# Mutating a minibinder against an EVE domain-containing protein

The target is an EVE domain-containing protein from Liliopsida, possibly a single domain of it.

Target sequence: MVKGRQSYWLLKTEPAEWSWEDQRSNGGVSTWDGVRNHQALNHMKSMRLGDRCFFYHSGGGASARRIVGVVEVVKQWYLSSVPDSFRGGRGGDAAGAVDVRSLGEMRRPVELRQIKAEADAMKGFALLKQPRLSVVPVPEGIWERICEMGGGYGETTEEEDEEAETATPPPPSSPPANK

Starting binder: QFEQLAPLPPEDRRRVRQQFQRLSKRLGRLRIRSVRVVQEDGRLVAEVEFENGRRYRARARPEGVEIEEV

A model of the two together, with the target as the first chain:
């Protein structure tokens, strides 16, 4: 029953609004909100703690559409805001959210183009069938294939919380601050 | 740069920080000039000022963070 407990998703974000770098700069945790499409909202409502999500940069040119990392759900669906005096008079839109925490950066980003090129492995994948859907269910087999295509994912920091001070490799693909 | 949010409860600090970073990006990646916590009707509220002089307040509620330009 192990696999029946884990669901996998893909969360689309425009990097101009919230990027993987923004996620890292926010301590690796963020509130995922602003979703309005009913199907996408229903998907978010069904997420459970520990579910894993591809962090997908949307928009831009074809090479900008790519999976860059993995997050996990750490707070299940909740109503995210009710404006007090509302900013703009459009009140009444109760939007919901989940909170997600970064698990690791994809060792190689996986572009949409690469995903499309794997048509047999990606059969039935809603990312391809519903390109406008911003919260996408990912079948486990597709999850595994995409992780393989990207070489897996690892933490942007050392690892599990332990102090891996002696095991720090040379700075591999650090942020721009590296040489 | 967000150390100035320390008077807020830890969970509220993270939520407010995210909203201020999102605002920065929506405003064209404007740099944040300052962040502070102020009292508003007896409640702690976060305020950010961007390099173009615009200021916003963030109010952390149980159900979300509300942002208002001031």
């Amino acid at each position: 029953m192990v696999k029946g407990r884990q669901s996998y998703w893909l969360l689309k974000t425009e990097p101009a609004e919230w990027s993987w770098e923004d996620q890292r700069s926010n301590g690796g945790v963020s509130t995922w909100d602003g979703v309005r499409n009913h199907q996408a909202l229903n998907h978010m409502k069904s997420m459970r703690l520990g579910d894993r999500c591809f962090f997908y940069h949307s928009g831009g040119g074809a090479s900008a559409r790519r999976i860059v990392g993995v997050v996990e759900v750490v707070k299940q669906w909740y109503l995210s805001s009710v404006p007090d005096s509302f900013r703009g008079g459009r009140g009444g839109d109760a939007a919901g959210a989940v909170d997600v925490r970064s698990l690791g950066e994809m060792r190689r980003p996986v572009e949409l183009r690469q995903i499309k090129a794997e048509a047999d492995a990606m059969k039935g994948f809603a990312l391809l069938k519903q390109p406008r859907l911003s919260v996408v269910p990912v079948p486990e087999g597709i999850w595994e294939r995409i992780c393989e295509m990207g070489g897996g994912y690892g933490e942007t920091t050392e690892e599990e919380d332990e102090e891996a001070e002696t095991a720090t490799p040379p700075p591999p693909s650090s942020p721009p601050a590296n040489k | 740069q967000f150390e100035q949010l320390a008077p807020l409860p830890p969970e509220d600090r993270r939520r407010v920080r995210q909203q201020f970073q999102r605002l920065s990006k929506r405003l064209g990646r404007l740099r944040i000039r300052s962040v502070r916590v102020v009292q508003e009707d007896g409640r702690l509220v976060a305020e950010v000022e961007f390099e173009n002089g615009r200021r916003y307040r963030a109010r952390a509620r149980p159900e979300g963070v509300e942002i208002e330009e001031v």

All structures and binding outcomes here are computed predictions, not measurements.

## 1. Q18->R and R26->Y

In the binder's first helix, Q18 touches target W18, S30 and T31 and hydrogen-bonds to T31's backbone. Binder R26 forms a salt bridge with target E17. Is this variant predicted to enhance binding?

Result: No, predicted binding falls, and the starting design remains the baseline. No reliable pose emerges, and either mutation could be responsible.

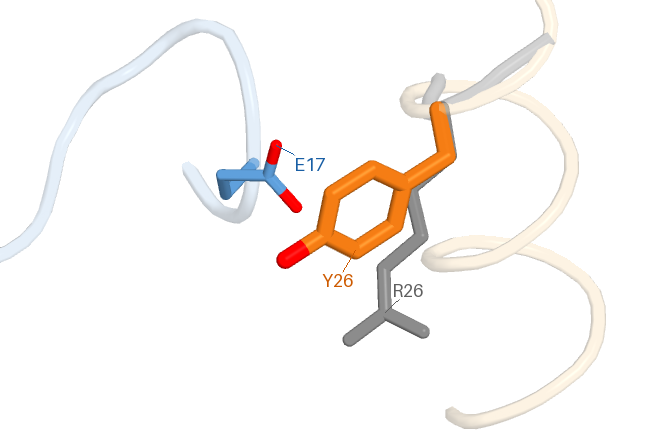
R26->Y overlaid on the earlier pose near target E17, with the old side chain gray, the new one orange and target residues blue. Here and below, any dashes link polar atoms that lie close in one sampled model; the discussion ignores those that don't recur across predictions.

## 2. R17->Q and E66->D

Binder R17, in the first helix, hydrogen-bonds to the backbone of target S25. Binder E66, in the fourth strand, has no steady contact. What is the predicted consequence for target engagement?

Result: Probably stronger engagement, and both mutations enter the baseline. Q17 rests against target N26, D66 grazes target P83, and binder E63 gains contact with target Y78. The mutations' contributions cannot be separated.

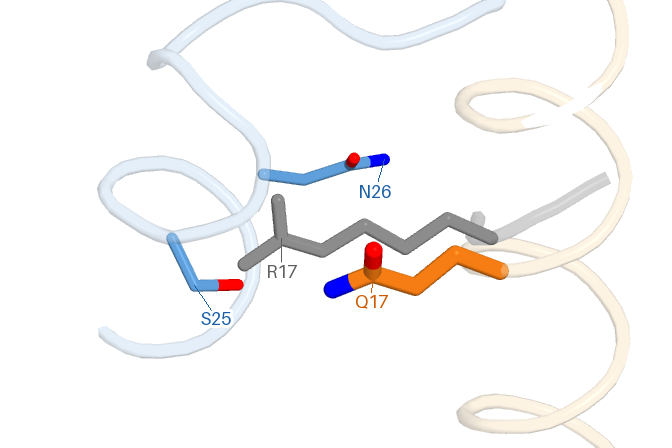
R17->Q with target S25 and N26.

## 3. Q19->N

Binder Q19, in the first helix, only brushes target D33. Would ordering this variant be expected to give a better binder?

Result: Yes, a better predicted binder, which becomes the baseline. N19 lies against target F86, and binder R26 gains a hydrogen bond to F86's backbone. The shorter amide may let the helix settle against this aromatic patch.

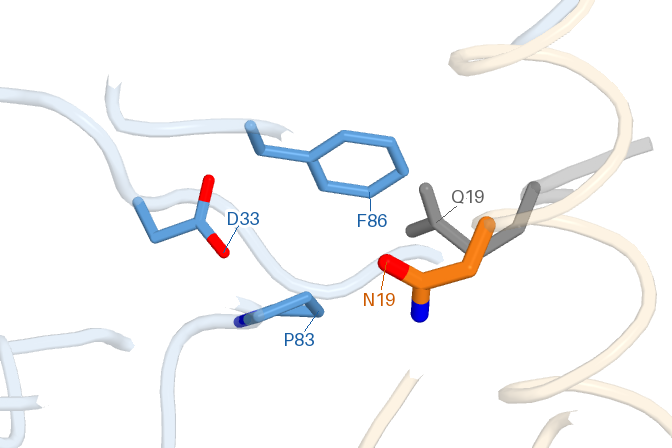
Q19->N with target D33, P83 and F86.

## 4. R14->W

In the first helix, binder R14 touches target V29, forms a salt bridge with D99 and hydrogen-bonds through its backbone to N26. Does tryptophan enhance modelled binding?

Result: Yes, modelled binding improves, and W14 is carried forward. It keeps the backbone bond and covers target V29, S30, T31 and D99. Laying a broad ring across these strand residues apparently outweighs losing the salt bridge.

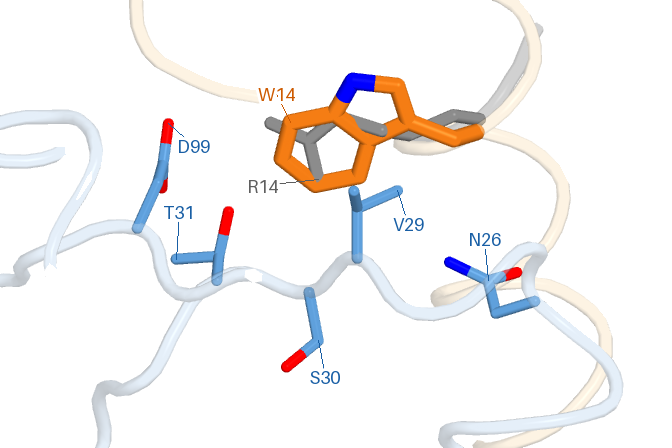
R14->W with target N26, V29, S30, T31 and D99.

## 5. Q17->F and R22->Q

Binder Q17 touches target N26 and hydrogen-bonds to S25's backbone. Further along the helix, binder R22 leans on target W18 and forms a salt bridge with D33. How is engagement predicted to change?

Result: Probably much weaker engagement, so the baseline stays. The variant has no dependable pose. Losing the hydrogen bond, the charge pair or both could explain this.

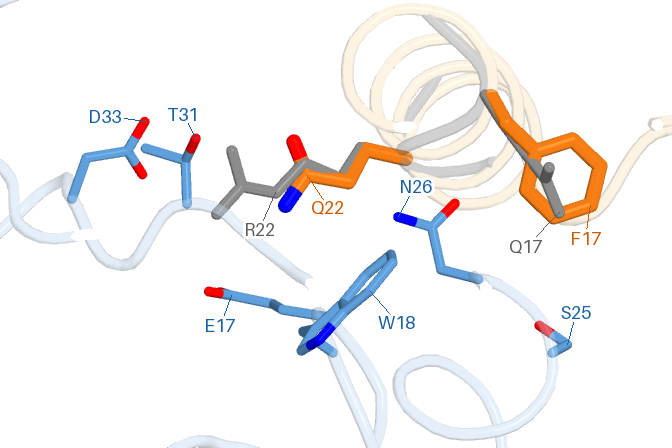
Q17->F and R22->Q overlaid on the earlier pose, with target W18, S25, N26 and D33.

## 6. R15->F

Binder R15, in the first helix, hydrogen-bonds to target T31 and Y78 and pairs with D99, though it lies near the target's positive K75. Would phenylalanine give a better predicted binder?

Result: No, a far worse predicted binder, with no trustworthy placement. The baseline keeps R15. Any relief from charge repulsion seems small beside the loss of polar bonds that phenylalanine cannot make.

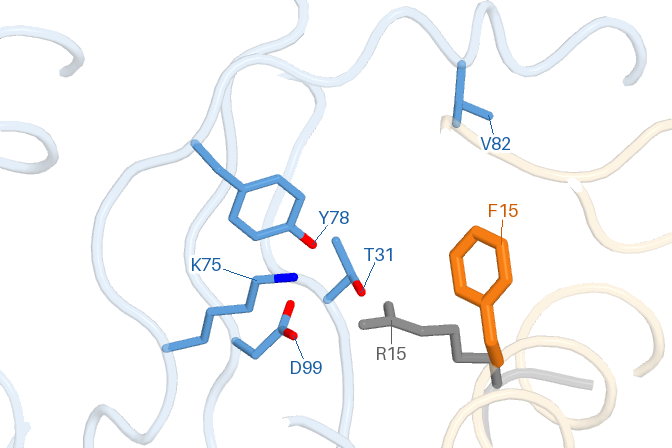
R15->F with target T31, K75, Y78 and D99.

## 7. R22->H

Binder R22 reaches from the helix to target W18 and D33. Is histidine predicted to enhance binding?

Result: No, predicted binding drops sharply, and the baseline stands. H22 still touches target W18, but the salt bridge disappears and the binder shifts. Histidine, shorter and mostly neutral, is probably a poor partner for target D33.

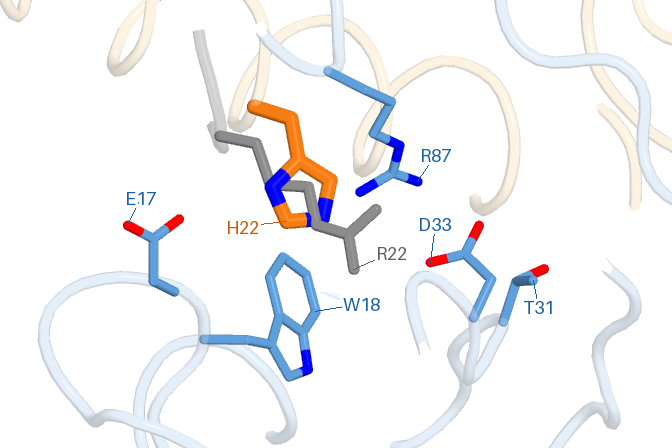
R22->H with target W18, T31 and D33.

## 8. Q18->L

Binder Q18 sits against target W18, S30 and T31. Its side chain hydrogen-bonds to T31's backbone, and its own backbone to target N26. What does leucine mean for predicted engagement?

Result: Probably much weaker engagement, leaving the baseline unchanged. L18 touches all four residues but makes neither hydrogen bond. Binder W14 also loses its contacts with target N26 and T31, although binder R22 picks up a bond to T31's backbone. Greasy contact seemingly cannot replace an amide that positions the helix.

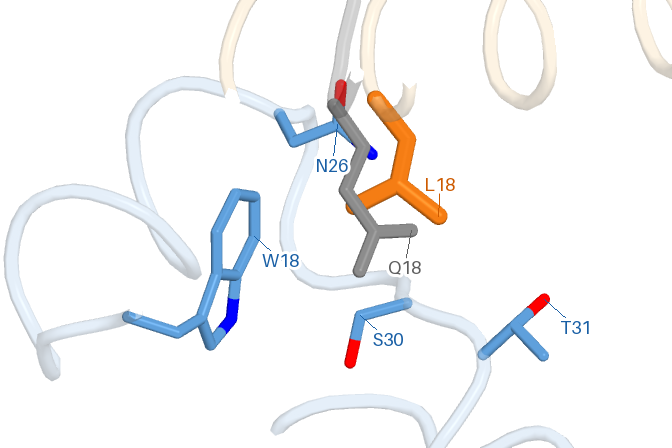
Q18->L with target W18, N26, S30 and T31.

## 9. R22->N

Binder R22 offers its long side chain to target W18 and its charge to D33. Would ordering asparagine here be expected to give a better binder?

Result: No, a far worse one is expected, and the baseline holds. No convincing pose is found. A short, neutral amide probably lacks both the reach and the charge this site favors.

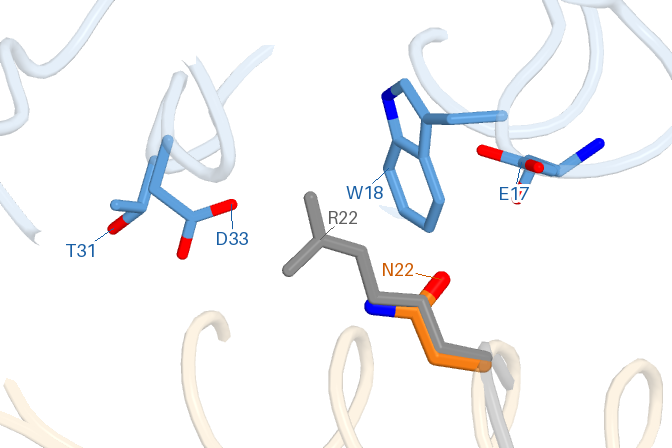
R22->N overlaid on the earlier pose, with target W18 and D33.

## 10. R22->K

This mutation preserves the positive charge where binder R22 meets target W18 and D33. Does it enhance computed binding?

Result: No, computed binding is greatly reduced, so the baseline retains R22. K22 keeps both contacts and bonds to target T31's backbone. However, the binder shifts, gaining hydrogen bonds elsewhere while its W14 loses contacts with target N26, T31 and D99. Charge alone appears insufficient: arginine's longer, flat-ended side chain may reach D33 without displacing the helix.

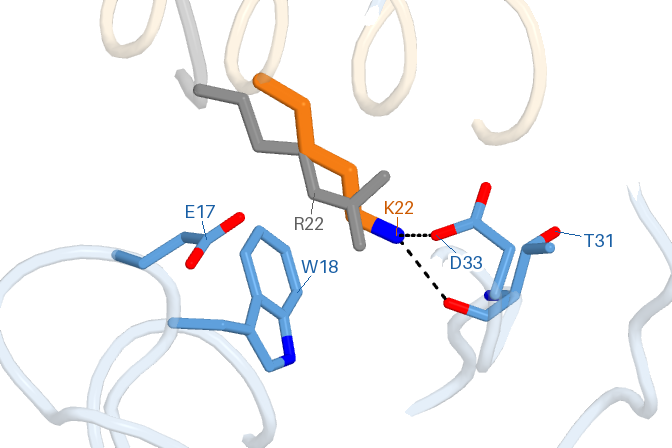
R22->K with target W18, T31 and D33.

## 11. R15->H and Q21->E

Binder R15 bonds to target T31, Y78 and D99, while Q21, on the same helix, hydrogen-bonds to target S25. What is the predicted effect on engagement?

Result: Probably much weaker engagement, without a reliable pose, and neither mutation is kept. Histidine may fail to replace arginine's bonds, or E21 may be repelled by nearby target acids.

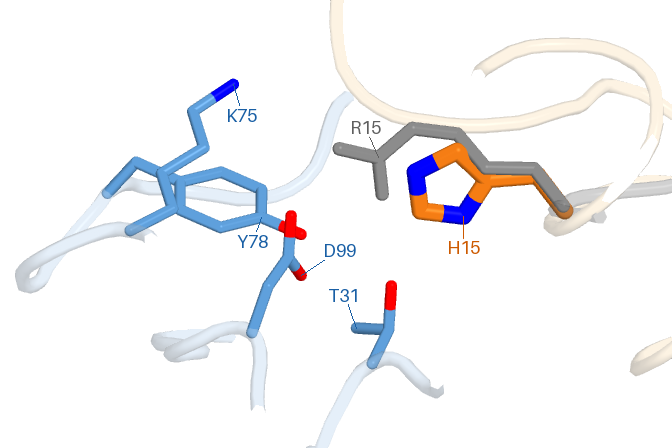
R15->H overlaid on the earlier pose, with target T31, K75, Y78 and D99.

## 12. R15->K and Q18->L

Binder R15 and Q18 both hydrogen-bond to target T31, with R15 also engaging target Y78 and D99. Would this pair give a better predicted binder?

Result: No, a far worse predicted binder with no settled placement, so the baseline stays. Q18->L is already damaging alone, which leaves the effect of K15 unknown.

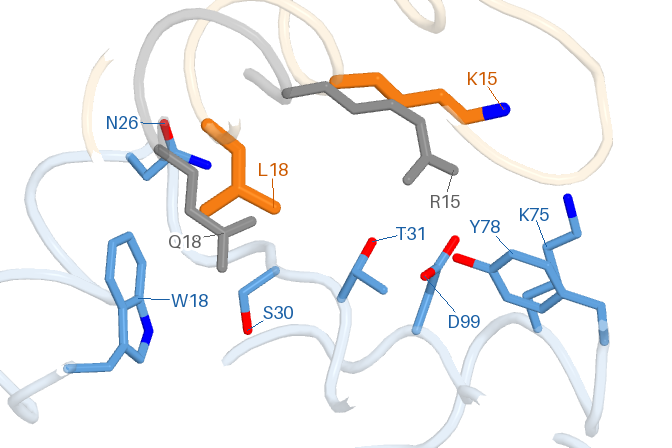
R15->K and Q18->L with target W18, T31, Y78 and D99.

## 13. Q1->G and Q21->F

Binder Q1, in the N-terminal loop, has no lasting contact, and helical Q21 hydrogen-bonds to target S25. Is this variant predicted to enhance binding?

Result: Yes, predicted binding improves, and both mutations join the baseline. F21 nestles against target W18, S25 and N26, while G1 makes a backbone-to-backbone hydrogen bond with S25. Binder Q17 gains a hydrogen bond to target N26. Aromatic packing and glycine's flexibility could each contribute.

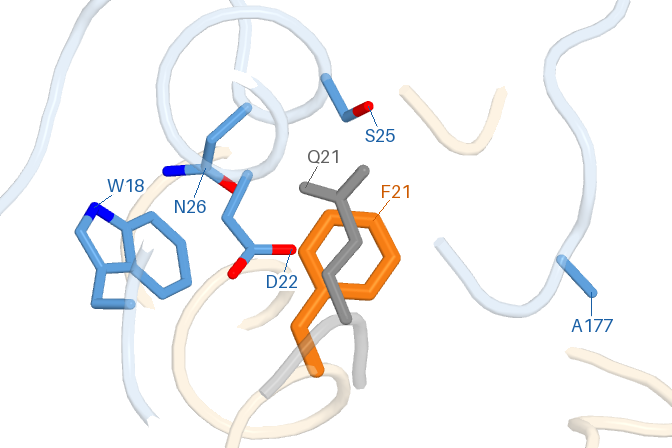
Q21->F with target W18, D22, S25 and N26.

## 14. R15->Y

Binder R15 links the helix to target T31, Y78 and D99. How is tyrosine predicted to affect engagement?

Result: Probably much weaker engagement, with no dependable pose, and the baseline is unchanged. As with phenylalanine, a neutral ring seems unable to replace arginine's charged network, even with a hydroxyl added.

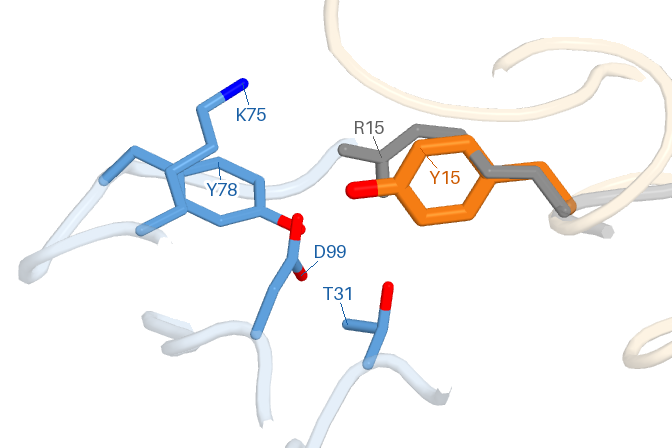
R15->Y overlaid on the earlier pose, with target T31, K75, Y78 and D99.

## 15. Q18->W and I67->V

Binder Q18 fits among target W18, N26, S30 and T31. Binder I67, in the fourth strand, touches target F86. Would ordering this variant be expected to give a better binder?

Result: No, a far worse one is expected, and the baseline stands. No credible pose emerges. Tryptophan may crowd the glutamine's site, though trimming I67 could also matter.

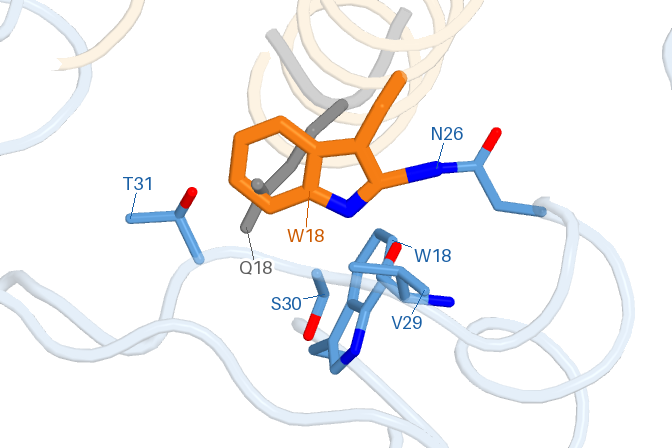
Q18->W with target W18, N26, S30 and T31.

## 16. G1->Q and R54->T

Binder G1 shares a backbone hydrogen bond with target S25. Binder R54, in the third strand, has no steady contact. Does this variant enhance modelled binding?

Result: No, modelled binding is essentially unaltered, and the baseline is kept. Q1 only skims target R24, S25 and G27, and T54 makes no lasting contact. Unless T54 compensates, G1's bond is dispensable, suggesting that F21 supplies most of variant 13's gain.

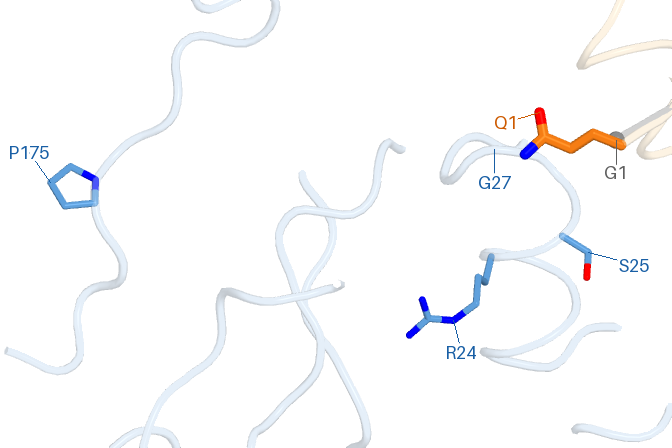
G1->Q with target R24, S25 and G27.

## 17. L23->Y and V65->W

Binder L23, in the first helix, rests on target F86. Binder V65, in the fourth strand, grazes target P83. What is the predicted consequence for engagement?

Result: Probably much weaker engagement, so neither mutation is kept. Y23 touches target S85 and F86, and W65 makes backbone hydrogen bonds with target L79 and S81. Yet the binder shifts, and its G1, W14 and Q17 lose hydrogen bonds around target S25 and N26. The added bulk may win contacts on one side at the other's expense.

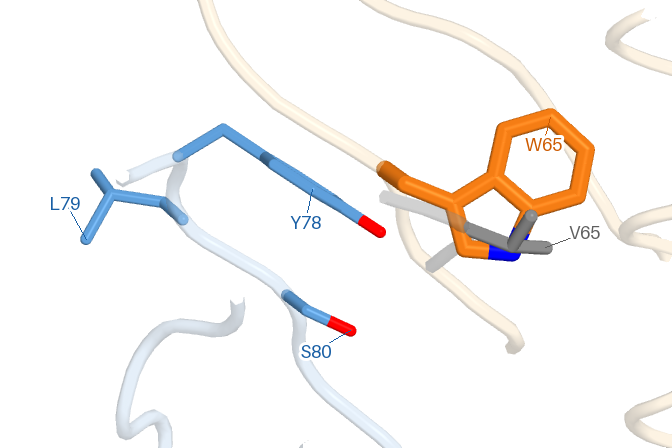
V65->W with target Y78, L79 and S80, the old binder overlaid on the new pose.

## What the predictions favor

The best design is variant 13, predicted to bind far better than the start, with a confidently modelled interface. It carries Q1->G, R14->W, R17->Q, Q19->N, Q21->F and E66->D.

Final binder: GFEQLAPLPPEDRWRVQQNFFRLSKRLGRLRIRSVRVVQEDGRLVAEVEFENGRRYRARARPEGVDIEEV

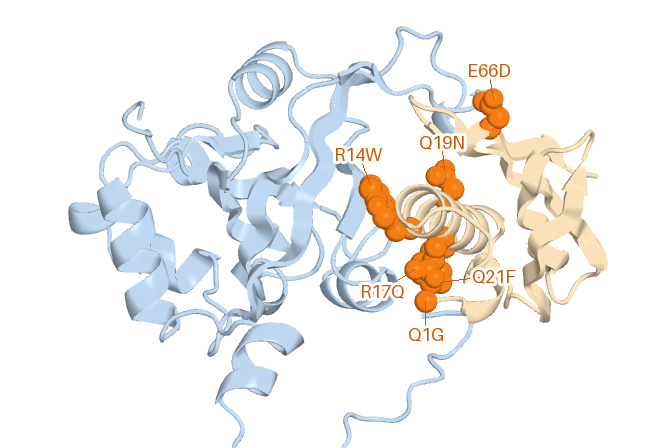
The final complex, with the target pale blue, the binder pale orange and side chains that differ from the start as orange spheres.

The predictions favor an interface carried by the binder's first helix, mixing aromatic packing with precise polar bonds. A broad ring suits binder position 14, over target V29, S30, T31 and D99. Another probably suits position 21, beside target W18.

Among the residues tried, the favored polar anchors are arginine at 15 for target T31, Y78 and D99, glutamine at 18 for T31's backbone, and arginine at 22 for target W18 and D33. In support, binder Q17 bonds to target S25 and N26, binder K25 pairs with target D22, and binder L23, R26 and I67 gather around target F86.

The predictions argue against rings at binder position 15, hydrophobic replacements at 18 and shorter side chains at 22, even lysine. They also disfavor enlarging 23 and 65 together, where new contacts come with a shifted pose.